Scientist: The target is an N-acetyltransferase domain-containing protein: MSIEYKINHPITADQFISLLADSTLGERRPIQDRDCMMGMISNSNLTVSAWDSEKLVGISRCMTDFHYACYLSDLAVSEKYQKLGIGKRLQILTQDQLGPRCKLILIAAPAANSYYEQIGFSNNPRCWVLERDASIHS

The starting nanobody, numbered sequentially along the chain, is: EVQLQASGGGLVQPGGSLRLSCAASGITVSNYIMSWYRQAPGKQREVVATIPIAGIAHYQDSVEGRFTISRDMAKNTVYLQMNSLKPEDTAVYFCNAKESRADPLEYWGQGTQVTVSS

Predicted complex (target, then binder):
Amino acid sequence: MSIEYKINHPITADQFISLLADSTLGERRPIQDRDCMMGMISNSNLTVSAWDSEKLVGISRCMTDFHYACYLSDLAVSEKYQKLGIGKRLQILTQDQLGPRCKLILIAAPAANSYYEQIGFSNNPRCWVLERDASIHS
Amino acid sequence: EVQLQASGGGLVQPGGSLRLSCAASGITVSNYIMSWYRQAPGKQREVVATIPIAGIAHYQDSVEGRFTISRDMAKNTVYLQMNSLKPEDTAVYFCNAKESRADPLEYWGQGTQVTVSS
């Protein structure tokens, strides 16, 4: 088995949805909302993708300025391809594209907190989330 | 066989400009992290400019604003445009290619000497 990694390679909405559905991340993304999924893939400016021949088996999907901040929104590996180091490789390749002052930032699924600490992320308790239906108070 | 051929070095006065070239064969430059390193006498080799596969270049602080790394896909060549050269830029310059910063496999070109002196 030979996994090929690609930077900013075109990915269709169908490929993206299929990968998420085959991974644990699919339960945490609106994969039934095709317009949202298309918007996510089309408006990301950094993706690293893992391929088994023509099959998309992993993705790191980011929004970044390349210089200071990179938000890693989706890190997914197909269940059949887990424990092969693909998720770690995707993150290494993502960081390789970023400048020396650029932080890689994510909000981890609850079950993944220890994983990110183990691979070198620092926990940051200053993450604040405003849900879309919440208001800024005056 | 992978070959990186660096050229374009020379003697130049302070404030002058040089353009280094790194012609690649055996790899496609857009599929690699391409970097320029330099090594001054008695110092460790250091990276001065990198262009990752995604194409957004990064620079050492001391050269940012003066040096520009670029790729020419048609010629499979990476350049380092060096403007406003200073005596402290005097070094042997090397081009480098690797798939990832964590990968042990990397390719080096032969050095090209840059000398900045009045």

Colleague: All structures and binding effects here are computed, not measured.

Scientist: In the binder's CDR2, P52 rests against target Q97, and I56 against target F66. Does a variant with P52V and I56V show enhanced affinity?

Colleague: Yes, it's predicted to, and it becomes the working design. Both valines keep those partners. Binder A54 now reaches F66, while binder H58 loses target P100. The loop may settle more comfortably, but this variant can't tell us which change helps.

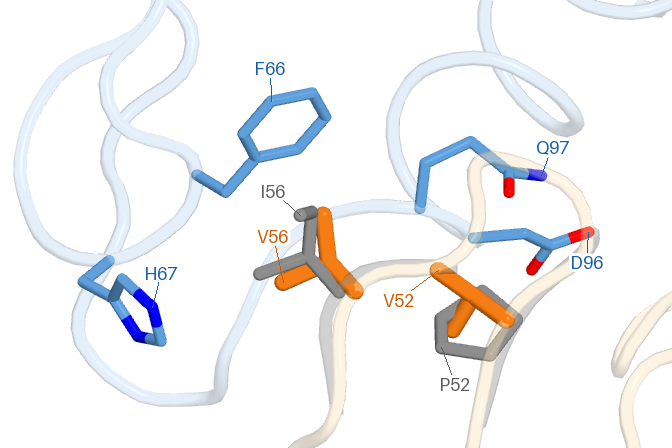
P52V and I56V near target F66 and Q97, with old side chains gray, new ones orange and target residues blue. The close-ups each come from a single predicted structure, whose polar contacts are dashed; the discussion ignores those that don't recur across predictions.

Scientist: I'm thinking about V52N, putting an amide where valine meets target Q97. Worth it?

Colleague: Probably not; binding is predicted to fall sharply, and no reliable complex emerges. Asparagine may pay too much for shedding water there.

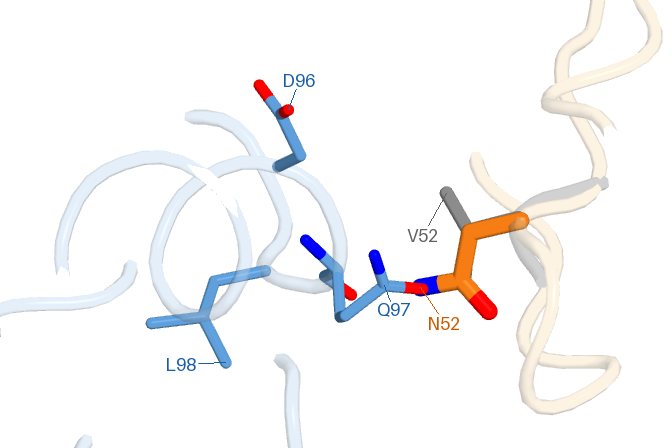
V52N laid onto the earlier design's pose, near target D96, Q97 and L98.

Scientist: Is the effect of V52H, at that same Q97 contact, positive, negative or null?

Colleague: Strongly negative, by prediction, and again the binding mode is uncertain. The ring could be too bulky, too polar or both.

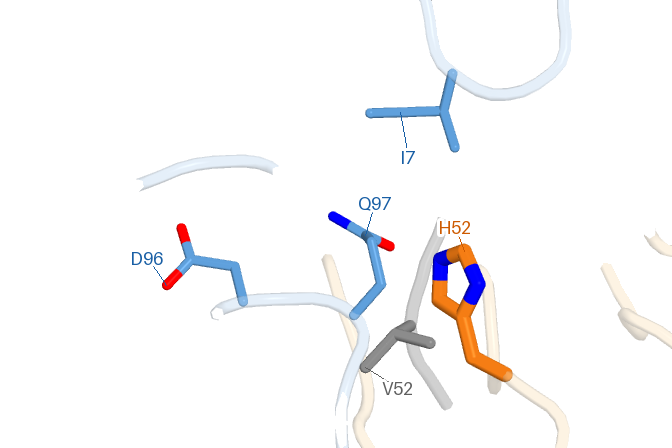
V52H beside target I7, D96 and Q97.

Scientist: Binder V56 lies against target F66. Does restoring isoleucine with V56I enhance affinity?

Colleague: No, predicted affinity is comparable, so V56 stays. Isoleucine also touches F66, though binder A54 no longer does. Either branched hydrocarbon seems to suit that ring, which points to P52V as the source of the earlier gain.

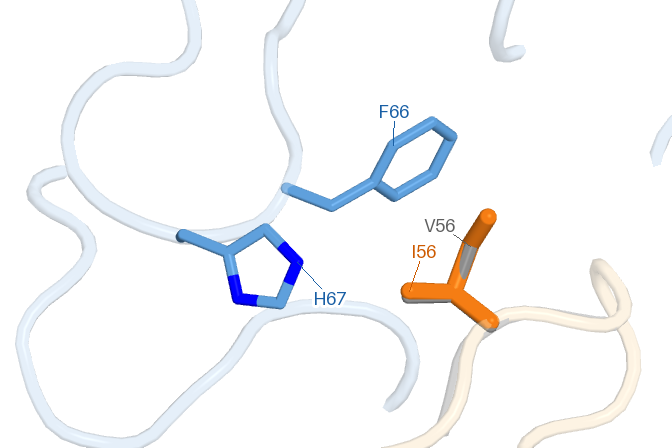
V56I beside target F66 and H67.

Scientist: In CDR3, binder R101 leans on target D96 and forms a salt bridge with it. Is R101I worth making?

Colleague: Probably not; a large loss of binding is predicted. Isoleucine touches target R89 instead, and binder A54 loses F66. Removing the positive partner for that helix aspartate is the likely cost.

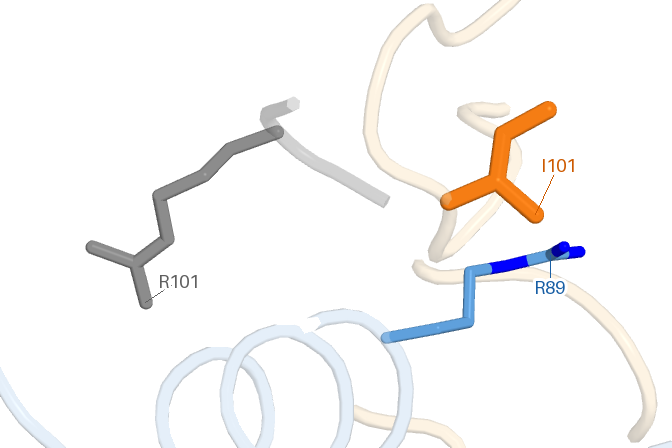
R101I near target R89, with the old binder laid onto the new pose.

Scientist: Binder D103 makes a salt bridge to R89 on the same target helix. What's the effect of D103E?

Colleague: Negative, and heavily so in the prediction. Glutamate finds no lasting partner, and binder A54 stops packing against target Q97. The charge is unchanged, so the extra methylene probably misplaces the carboxylate.

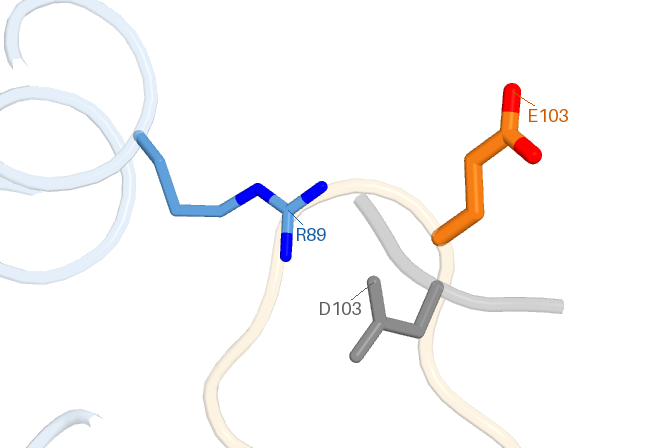
D103E and target R89.

Scientist: Does D103I, replacing R89's partner with a hydrocarbon, enhance affinity?

Colleague: No, predicted affinity is greatly diminished. Isoleucine makes no stable contact, and the same A54 packing disappears. Both substitutions suggest this position needs a negative charge at aspartate's reach.

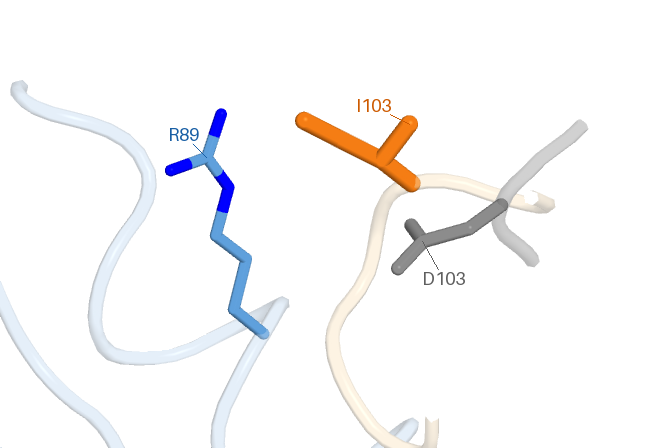
D103I and target R89.

Scientist: Back in CDR2, the two valines touch target Q97 and F66. Are V52T and V56G together worth it?

Colleague: Probably not; binding is expected to drop steeply, with no dependable placement of the binder. Threonine adds polarity, while glycine removes a side chain and may loosen the loop. Either could be responsible.

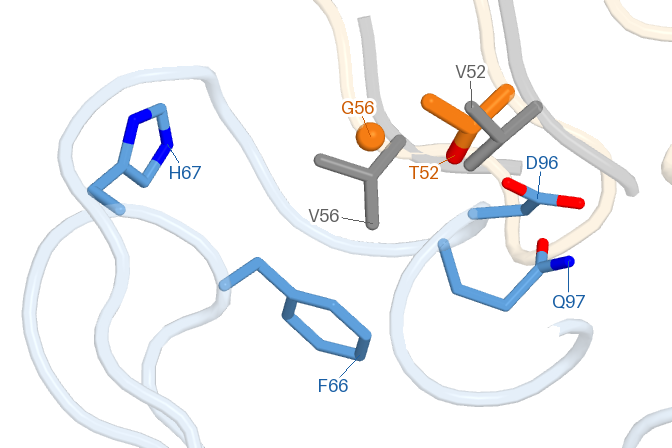
V52T and V56G near target F66, H67, D96 and Q97.

Scientist: And V52T alone, against target Q97: positive, negative or null?

Colleague: The prediction is strongly negative. Threonine still packs there and even hydrogen-bonds to Q97, so the contacts don't explain it. Since its shape is close to valine's, I'd infer that swapping a methyl for a hydroxyl is itself costly.

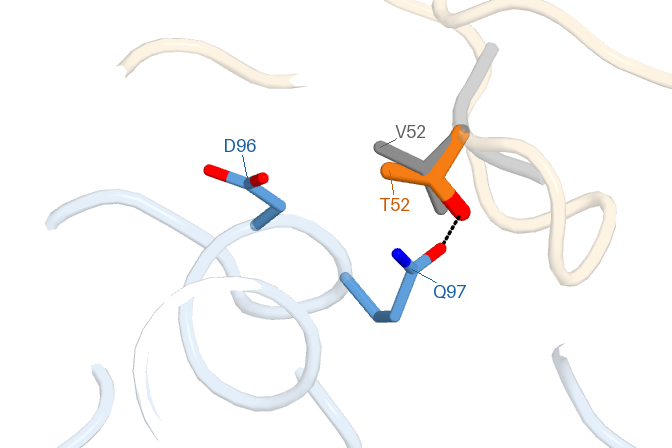
V52T beside target D96 and Q97.

Scientist: Binder H58 now touches target F66, L98 and G99, and hydrogen-bonds to the backbone of Q97 and G99. Does H58F enhance affinity when paired with V52N at the Q97 contact?

Colleague: No, modelled affinity is much diminished. F58 touches target F66, H67, L98 and G99, while N52 packs on Q97 and bonds to its backbone. Binder A54 loses its hold on Q97, S100 switches its hydrogen bond from target D96 to Q97, and A102 meets target R89. V52N was already damaging alone, so this says little about H58F.

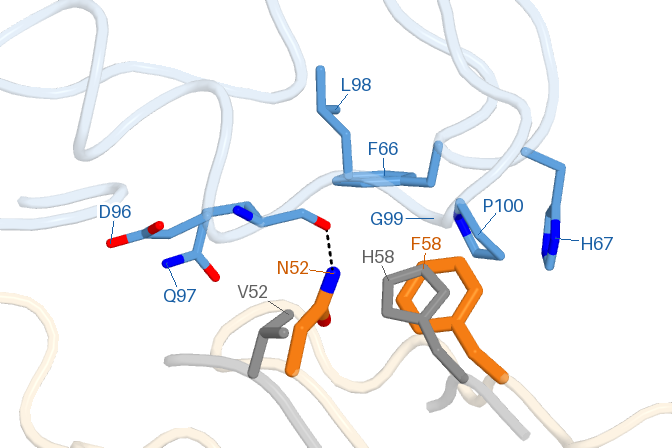
H58F and V52N near target F66, H67, Q97, L98 and G99.

Scientist: Binder I53 sits against I7 on a target strand, and its backbone hydrogen-bonds to target Q97. Is I53N worth a try?

Colleague: Probably not; predicted binding falls a long way. Asparagine keeps both interactions and adds packing and a hydrogen bond with Q97, although binder A54 loses its packing there. An amide is presumably a poor neighbor for the hydrophobic I7, and the extra bond doesn't compensate.

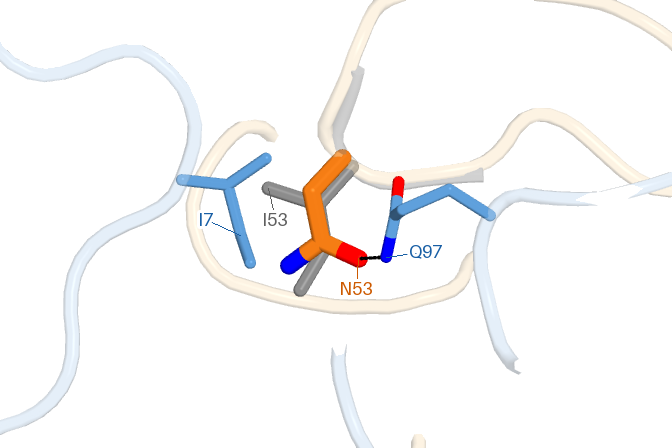
I53N beside target I7 and Q97.

Scientist: In CDR1, binder I33 rests on target D96. Which way does I33F move affinity?

Colleague: Far downward, according to the prediction, with no trustworthy complex to inspect. The larger, rigid ring may not fit beside the helix.

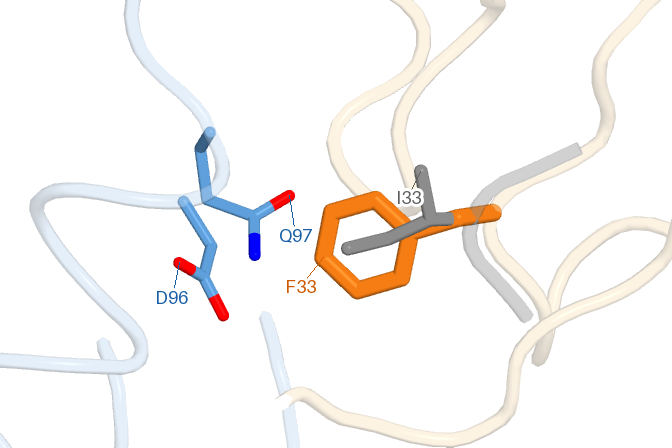
I33F beside target D96 and Q97.

Scientist: Does H58F by itself enhance affinity? It replaces the histidine that touches target F66, L98 and G99 and makes those backbone bonds.

Colleague: Yes, enhanced affinity is predicted, and this becomes the working design. Phenylalanine lies across target H67, L98 and G99. It gives up the hydrogen bonds and F66, binder A54 also loses F66, and framework D61 loses its salt bridge to the target's own R101. The gain likely comes from a nonpolar ring covering these loops at a lower cost of displacing water.

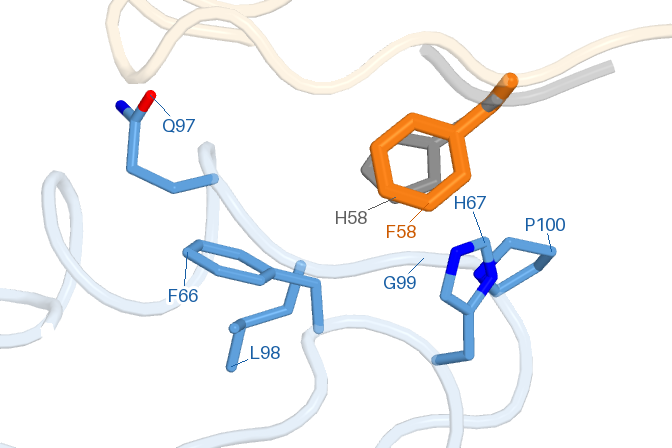
H58F near target F66, H67, L98, G99 and P100.

Scientist: With binder F58 on that patch and V52 on target Q97, are V52K and F58W worth making together?

Colleague: Probably not; a major loss is predicted, and the docking is uncertain. Lysine puts a long, charged side chain where polar replacements have fared badly. That could suffice, so tryptophan's own effect remains unknown.

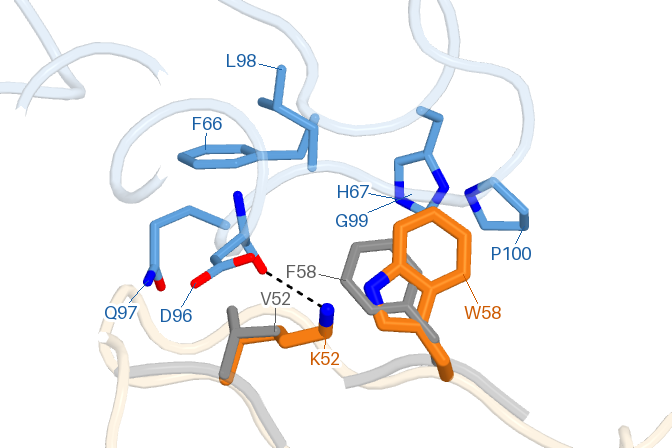
F58W and V52K near target H67, Q97, L98 and G99.

Scientist: Binder A54 packs against target Q97 and bonds to it through the backbone, while binder S100 hydrogen-bonds to target D96. Is A54V with S100N positive, negative or null?

Colleague: Markedly negative in the prediction, with no convincing bound arrangement. Both changes enlarge small residues at close contacts, so crowding is plausible, but I can't separate their effects.

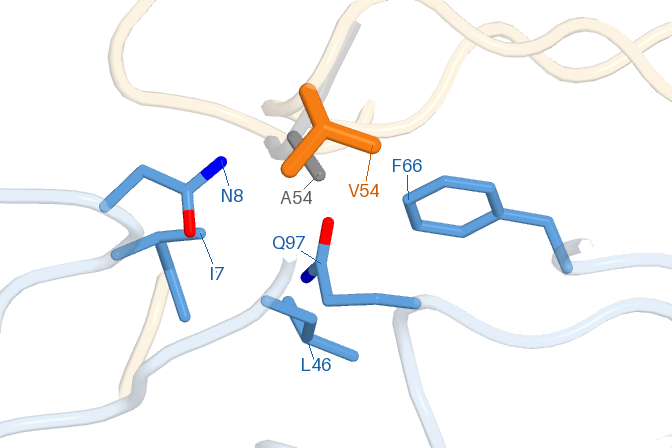
A54V near target I7, L46, F66 and Q97.

Scientist: Which design comes out best overall?

Colleague: The one carrying P52V, I56V and H58F. It's predicted to bind far better than the start, with a confidently modelled interface: EVQLQASGGGLVQPGGSLRLSCAASGITVSNYIMSWYRQAPGKQREVVATIVIAGVAFYQDSVEGRFTISRDMAKNTVYLQMNSLKPEDTAVYFCNAKESRADPLEYWGQGTQVTVSS

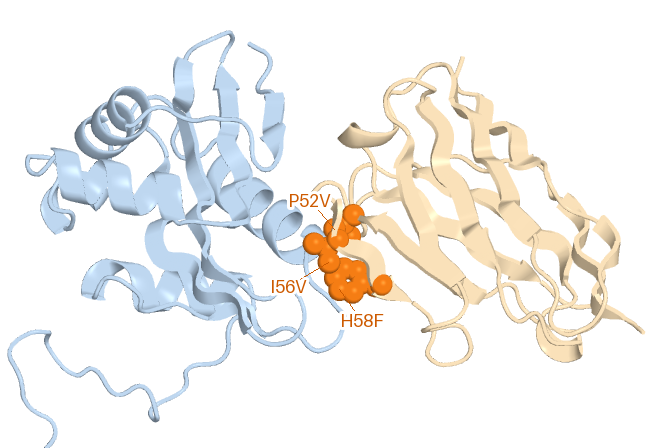
The final complex, with the target pale blue, the binder pale orange and side chains that differ from the start as orange spheres.

Scientist: So what does this target want from a binder?

Colleague: The predictions favor nonpolar side chains in CDR2: valine at 52 against target Q97, isoleucine at 53 against I7, valine or isoleucine at 56 against F66, and phenylalanine at 58 over H67, L98 and G99. In CDR3, they favor charges matched to the target helix, with binder R101 facing D96 and binder D103 facing R89.

They disfavor polar replacements at binder positions 52 and 53, even ones that add hydrogen bonds, along with phenylalanine in place of I33 and glutamate at 103. Removing either CDR3 charge looks costly. Keeping binder A54 and S100 small is the cautious choice, though the evidence comes only from changing them together.